# A Minibinder on the Strands and Loops of a STAS Domain

A tyrosine, offering both an aromatic ring and a hydrogen-bonding hydroxyl, marked the site studied here on a STAS domain-containing protein from Xanthocytophaga. Near it lay strands of mixed polar and nonpolar character and a loop bearing acidic side chains. The binder was a helical protein of 63 residues.

Target sequence: MSKGVDIICNDQAEGVAQLTISGNLTLRNATTVKQALIEAQDKYKYLSVLLSEVNALDVSVIQIIMAAKSSNPAIQWNITLSDDIQTLLVRAGLTL

Starting binder sequence: SIIAELEKNPKNKKAVKAVKRLAKGMKEGKPVPEHFKELKEARKNSNITKKEAKKVMDELFEQ

Backbone model:
Amino acid sequence: MSKGVDIICNDQAEGVAQLTISGNLTLRNATTVKQALIEAQDKYKYLSVLLSEVNALDVSVIQIIMAAKSSNPAIQWNITLSDDIQTLLVRAGLTL
Amino acid sequence: SIIAELEKNPKNKKAVKAVKRLAKGMKEGKPVPEHFKELKEARKNSNITKKEAKKVMDELFEQ
């Protein structure tokens, strides 16, 4: 059983990309997610970040996403989360 | 205008249209995953390079 995170970059023009993040967005993988976001922001002027098929999400990655949104408002986000994860976010008073 | 130059070749029209839709979605903050798929398919039958597609994006964001 995979405990990992999957990060796929789809670019179709120089400086234009979609970064797809899926799997376990947890403390174990938080540095990997953060580094991928930093590298994509540096490389792509027009960046879309898609979260799909997220199996787990914890506070460490939530904080990384919130920081990226705040510091780079030009990034276009599309975040799809299961009902279970959404419930946990609502109970914690968090919005992504 | 790079858009006008590229559209002189009819093979490029679908790919330029795909870049326009992608740019509009990104400007409006709308989900764009299908727009990336559309652009990939349209470029297969066109003469547009990745650099030219970037120039189209730049022109659209300057407007």

All structures and binding outcomes described here were computed, and none was measured.

In the starting model, binder Met26 from helix 2 and Met57, Asp58 and Phe61 from helix 4 gathered around that tyrosine, target Tyr46. Helix 3 laid Phe36 across the target strand from Val16 to Gln18, and helices 3 and 4 both met the target loop from Asp11 to Glu14. Each new design was made from the best binder so far, called the reference, and compared with it.

## Helices 3 and 4 against the target

Leu39 to Pro, made together with Lys54 to Met, came out far behind in the prediction. Binder Leu39 had rested against target Gln12, and binder Lys54 against target Glu14. The new design could not be placed reliably, so its contacts were unknown. Proline may have distorted helix 3, while methionine removed a positive charge beside an acidic residue, but their effects could not be separated.

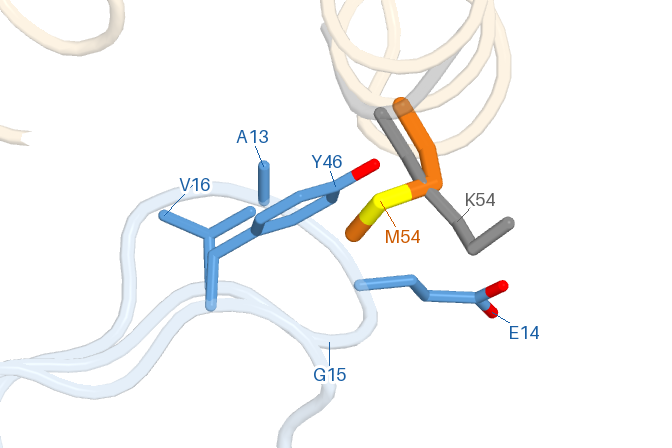
Lys54 to Met near target Glu14 and Tyr46, overlaid on the reference pose, with the old side chain gray, the new one orange and target residues blue. These views use one predicted model apiece and draw its polar contacts as dashes; some don't hold up in repeat predictions, and the text doesn't count them.

Pairing Phe36 to Trp with Lys54 to Tyr was computed to be unfavorable. The binder's phenylalanine had covered target Val16, Ala17 and Gln18, and no dependable arrangement emerged for its replacement. Tryptophan may have been too bulky there, or the lost charge at binder position 54 may have mattered.

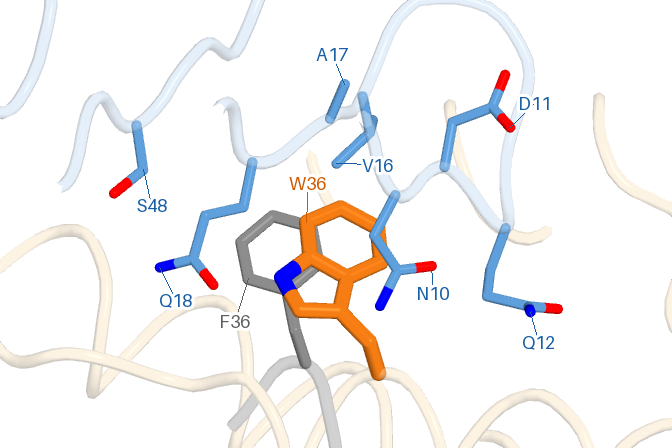
Phe36 to Trp beside target Val16, Ala17 and Gln18.

Phe61 to Met left the prediction essentially unchanged and was not kept. Methionine, flexible and nonpolar, leaned on target Tyr46 as the ring had. Elsewhere, binder Phe36 gained contact with target Gln12, while binder Arg43 lost a hydrogen bond to that glutamine and binder Lys50 drew away from it. Binder Ala53 also left target Ala13.

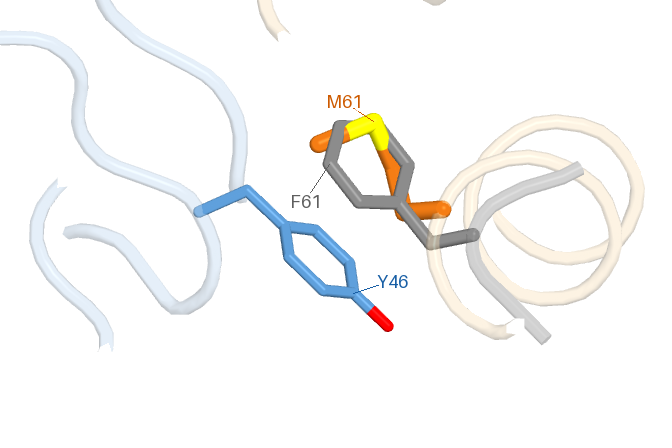
Phe61 to Met at target Tyr46, with the old binder overlaid on the new pose.

For Phe36 to Ile with Arg43 to Phe, the predicted effect was negative. Binder Arg43 had hydrogen-bonded to the backbone and side chain of target Gln12, which a phenylalanine side chain cannot do. Isoleucine, meanwhile, offered the target strand less surface than a flat ring. Either loss could have contributed, although the new complex was too uncertain to inspect.

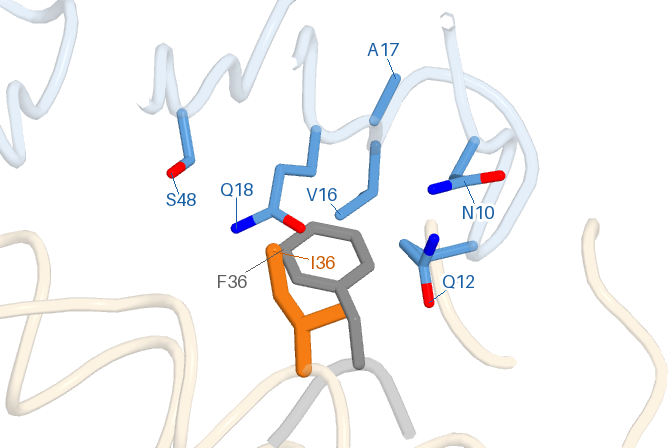
Phe36 to Ile near target Gln12, Val16 and Gln18.

Lys50 to Tyr came out behind in the prediction. From helix 4, the lysine had formed a salt bridge with target Asp11, lain along Gln12 and Ala13, and shared a main-chain hydrogen bond with Glu14. Where the tyrosine design sat remained unclear, but losing the charge pair was a plausible cost.

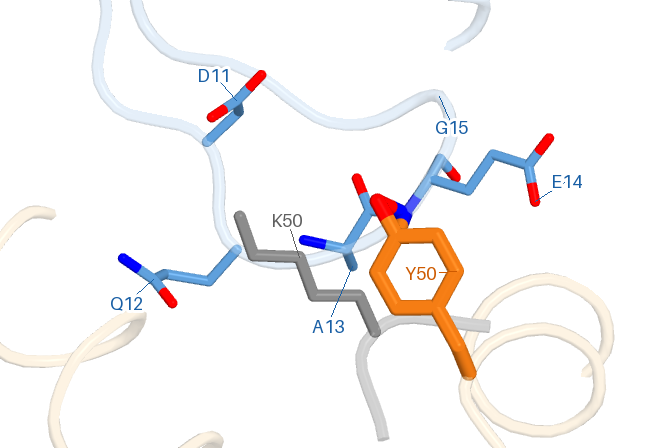
Lys50 to Tyr at the target loop from Asp11 to Gly15.

Phe36 to Ser was computed to be strongly unfavorable. No trustworthy placement was found, but this single edit isolated the importance of binder position 36. A small polar side chain probably could not replace the broad nonpolar cover that the ring had given target Val16, Ala17 and Gln18.

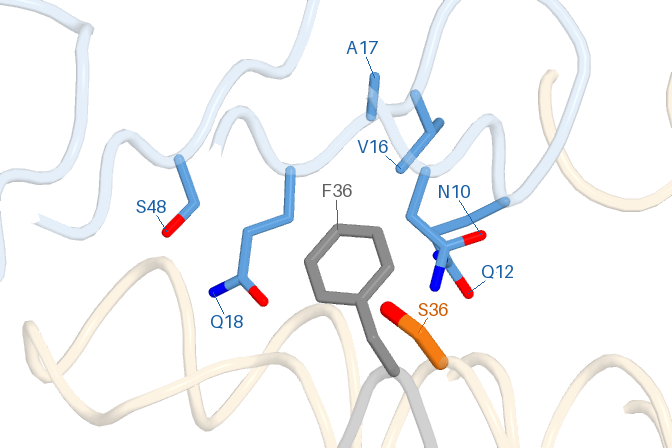
Phe36 to Ser facing target Val16, Ala17, Gln18 and Ser48.

## Helix 2, the adjoining loop and the edges of the site

The design carrying Met26 to Ile and Phe36 to Thr fell far behind in the prediction. Binder Met26 had reached target Tyr46 and Leu47, and the new contacts could not be established. Threonine at binder position 36 may have shared serine's shortcomings, though the shorter, branched isoleucine could have added a cost of its own.

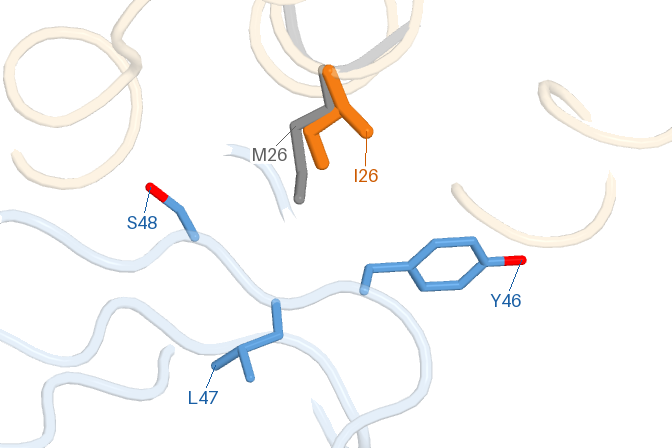
Met26 to Ile near target Tyr46 and Leu47, overlaid on the reference pose.

Pro31 to Ala and Leu39 to Ser together had a large negative predicted effect. The binder's loop proline had touched target Asn78, and its leucine target Gln12. The edits may have loosened the loop and reduced nonpolar contact, but without a credible model of the complex neither explanation could be checked.

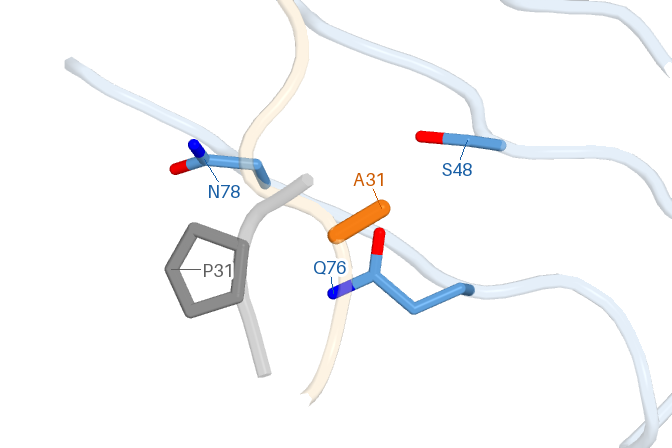
Pro31 to Ala near target Gln76 and Asn78, overlaid on the reference pose.

Val32 to Tyr with Pro33 to Thr was computed to be unfavorable. Binder Val32 had only grazed target Gln18 and Ser48, while Pro33, at the start of helix 3, sat against target Leu50. The design's position was uncertain. Crowding by the tyrosine and a change in the start of the helix were both possible causes.

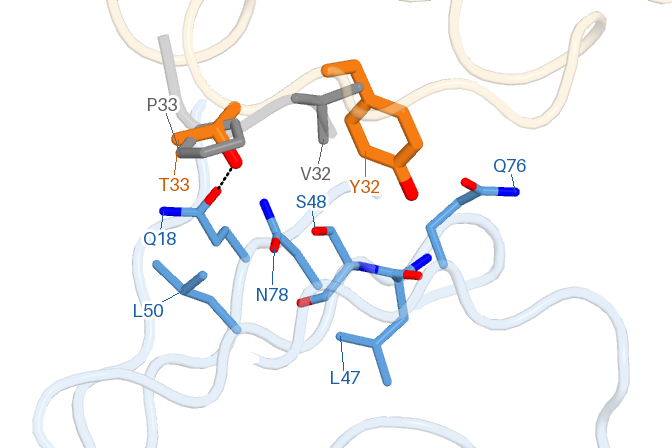
Val32 to Tyr and Pro33 to Thr near target Gln18, Ser48 and Leu50.

With Lys40 to Val and Phe61 to Leu, the design came out behind in the prediction. The original side chains had met target Gln12 and Tyr46, respectively, and their replacements could not be located with confidence. Valine has a shorter reach than lysine and suits helices less well, but leucine may also have fitted the tyrosine poorly. The starting design remained the reference.

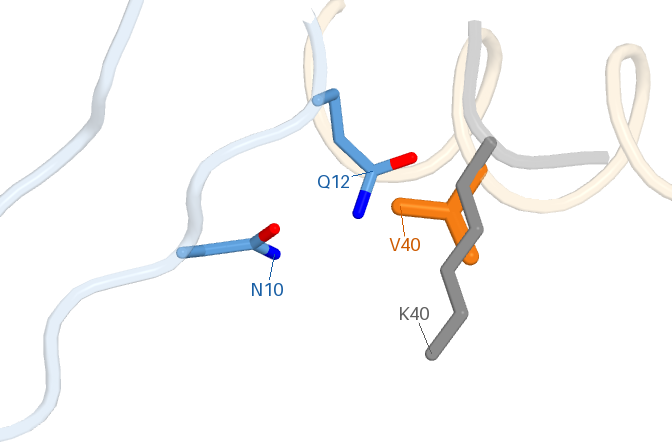
Lys40 to Val beside target Asn10 and Gln12.

## Helix 4 between the acidic loop and the tyrosine

Lys54 to Arg came out far ahead in the prediction and became the reference. Lysine had simply rested on target Glu14. Arginine kept that contact, hydrogen-bonded to the Glu14 backbone and extended to target Lys45 and Tyr46. Its broad guanidinium group apparently linked the acidic loop to the tyrosine region, outweighing the nearby positive charge of Lys45. The gain came even though binder Pro31 left target Asn78 and binder Arg43 lost its bond to the target Gln12 backbone.

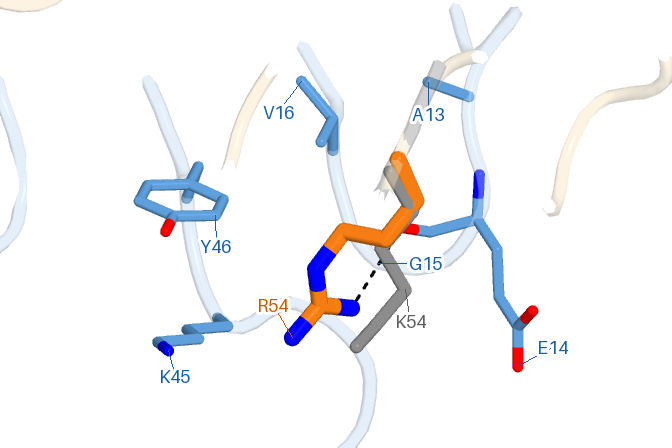
Lys54 to Arg among target Glu14, Lys45 and Tyr46.

Combining Lys50 to Tyr with Ala53 to Gln was computed to be strongly unfavorable. Tyrosine again removed the charge that had paired with target Asp11, and glutamine put a longer side chain where alanine had nestled against target Ala13. Crowding may have compounded the lost salt bridge, although no reliable structure was available to show it.

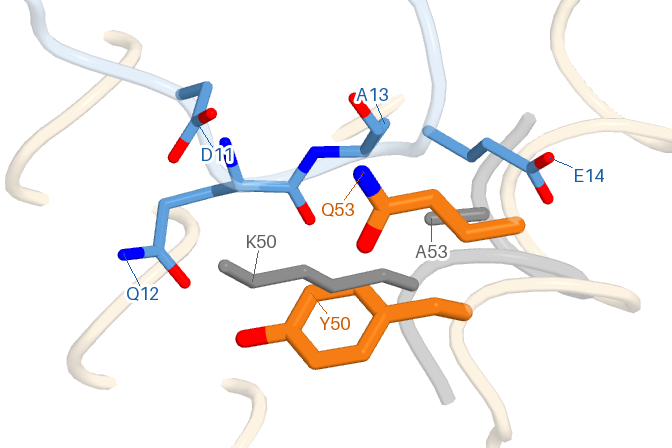
Lys50 to Tyr and Ala53 to Gln near target Asp11 and Ala13, overlaid on the reference pose.

Pro33 to Asn with Phe61 to Met had a large positive predicted effect, and both edits were carried forward. In the reference, binder Pro33 had only brushed target Asn10, Gln18 and Leu50. Asparagine settled against Leu50, while methionine preserved the contact with target Tyr46. Hydrogen bonds appeared from the binder Lys30 backbone to target Gln76, and from binder Arg43 and Lys50 to the target backbone at Gln12 and Asp11, respectively. Binder Met26 lost touch with target Leu47.

The earlier neutral result for Phe61 to Met hinted that asparagine mattered here, perhaps by reseating helix 3. That comparison had used a different reference, however, so the gain could be assigned only to the pair.

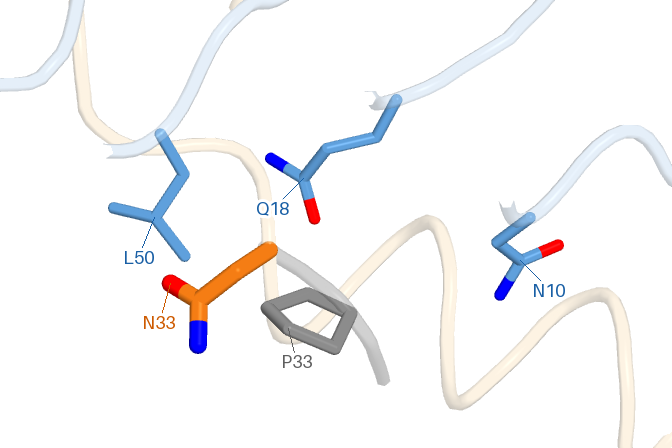
Pro33 to Asn beside target Asn10, Gln18 and Leu50.

Lys50 to Glu was computed to be unfavorable. Glutamate still lay along target Gln12 and Ala13 and kept the main-chain bond to Glu14. It no longer packed against Glu14, however, and lost both the salt bridge and the hydrogen bond with target Asp11. Binder Pro31 regained target Asn78 without making up the difference. As with tyrosine, the result suggested that this acidic loop preferred a positive partner.

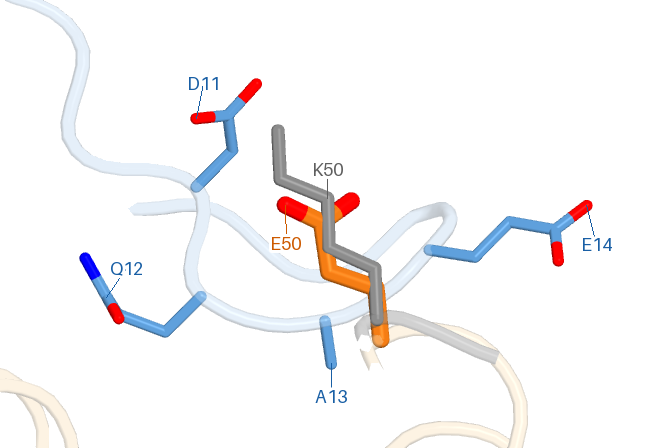
Lys50 to Glu at target Asp11, Gln12, Ala13 and Glu14.

## Helix 3 and its flanking loops

The predicted effect of Val32 to Gln was negative. Valine had made only glancing contacts, whereas glutamine lay against target Gln18, and binder Pro31 met target Asn78. However, the recently gained hydrogen bonds from binder Lys30, Arg43 and Lys50 disappeared. The closer local contact may have shifted the binder at the expense of the wider interface.

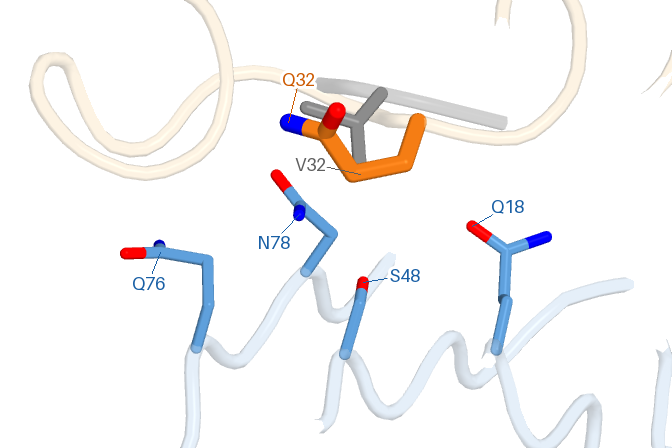
Val32 to Gln near target Gln18, Ser48, Gln76 and Asn78.

Lys30 to Met came out level in the prediction and was not adopted. This binder loop residue bonded to target Gln76 through its backbone both before and after, which probably explained why the side chain could be exchanged. Binder Met26 recovered its contact with target Leu47 to no evident benefit.

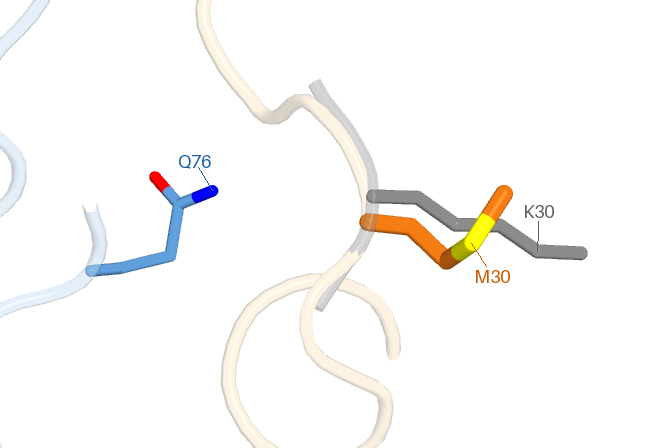
Lys30 to Met beside target Gln76.

Lys44 to Pro was computed to be favorable and entered the reference. The lysine, in the loop after helix 3, had made no lasting contact, and proline only skimmed target Gln12. Binder Lys40 gained contact with target Asn10. These small changes explained little by themselves, but proline's restricted backbone may have steadied the loop in a useful shape.

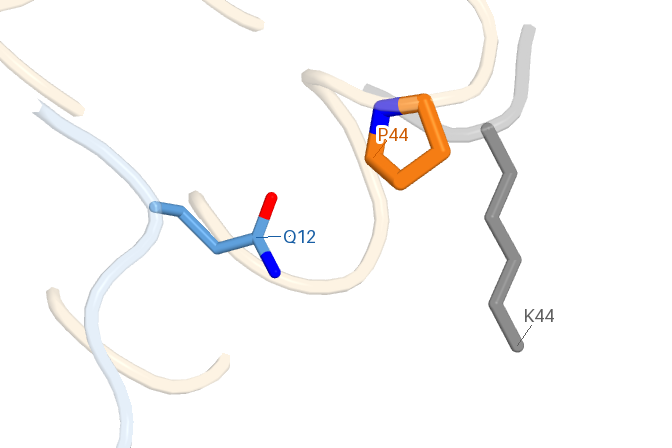
Lys44 to Pro near target Gln12.

Lys37 to Ser made no appreciable difference to the prediction, so lysine stayed. In both versions this helix 3 residue only just reached target Asn10, consistent with a peripheral position where neither length nor charge contributed much.

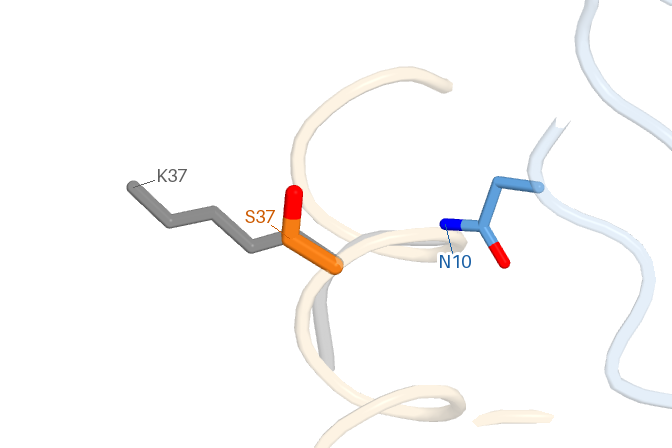
Lys37 to Ser near target Asn10.

Val32 to Leu together with Arg43 to Glu came out far behind in the prediction. Leucine pressed on target Gln18 and Ser48, which valine had scarcely met, and its backbone bonded to Gln18. Glutamate kept a hydrogen bond to target Gln12 but lost arginine's packing there and its bond to the target backbone. Binder Phe36 gained target Gln12 while giving up its bond to Asn10 and its contact with Ser48, and binder Lys30 lost target Gln76. A shift caused by leucine, or a negative charge brought near the acidic loop, could have been responsible.

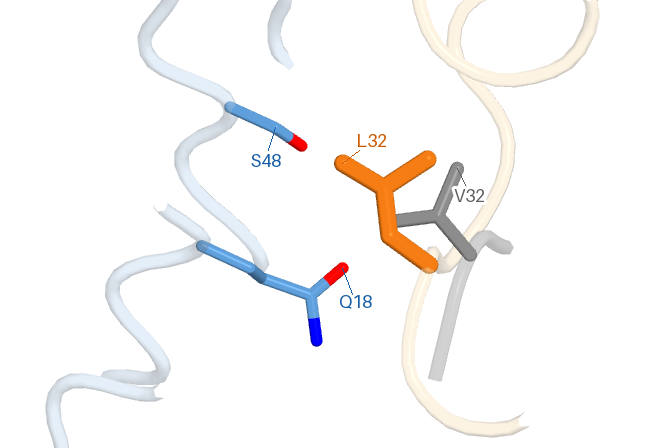
Val32 to Leu at target Gln18 and Ser48, with the old binder overlaid on the new pose.

## The whole interface

The best design carried Pro33 to Asn, Lys44 to Pro, Lys54 to Arg and Phe61 to Met. It came out far ahead of the start in the prediction, with a confidently modelled interface.

Final binder sequence: SIIAELEKNPKNKKAVKAVKRLAKGMKEGKPVNEHFKELKEARPNSNITKKEARKVMDELMEQ

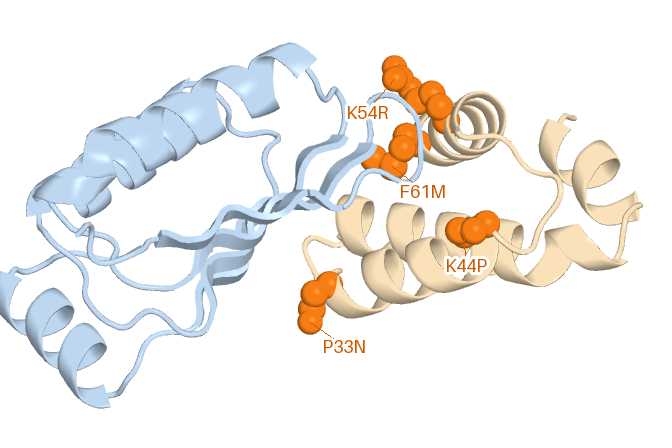
The final complex, with the target pale blue, the binder pale orange and side chains that differ from the start as orange spheres.

The predictions favored a binder with phenylalanine at position 36 to cover the target strand from Val16 to Gln18. Along the target's acidic loop they favored long, positive hydrogen-bond donors: binder Arg43 at Gln12, Lys50 at Asp11 and especially Arg54 at Glu14. Around target Tyr46, the best design placed nonpolar Met26, Met57 and Met61, while binder Asp58 hydrogen-bonded to the tyrosine and paired with target Lys45, although positions 57 and 58 were never varied. Binder Asn33 was favored in company with Met61, as was proline in the loop at position 44.

The predictions argued against a small polar residue at binder position 36 and against removing or reversing the charge at position 50. Designs that enlarged binder Val32 or replaced Leu39 or Arg43 also fell behind, though mostly alongside other edits. Extra contact at the edge of the site was not favored when it came with the loss of hydrogen bonds elsewhere in the interface.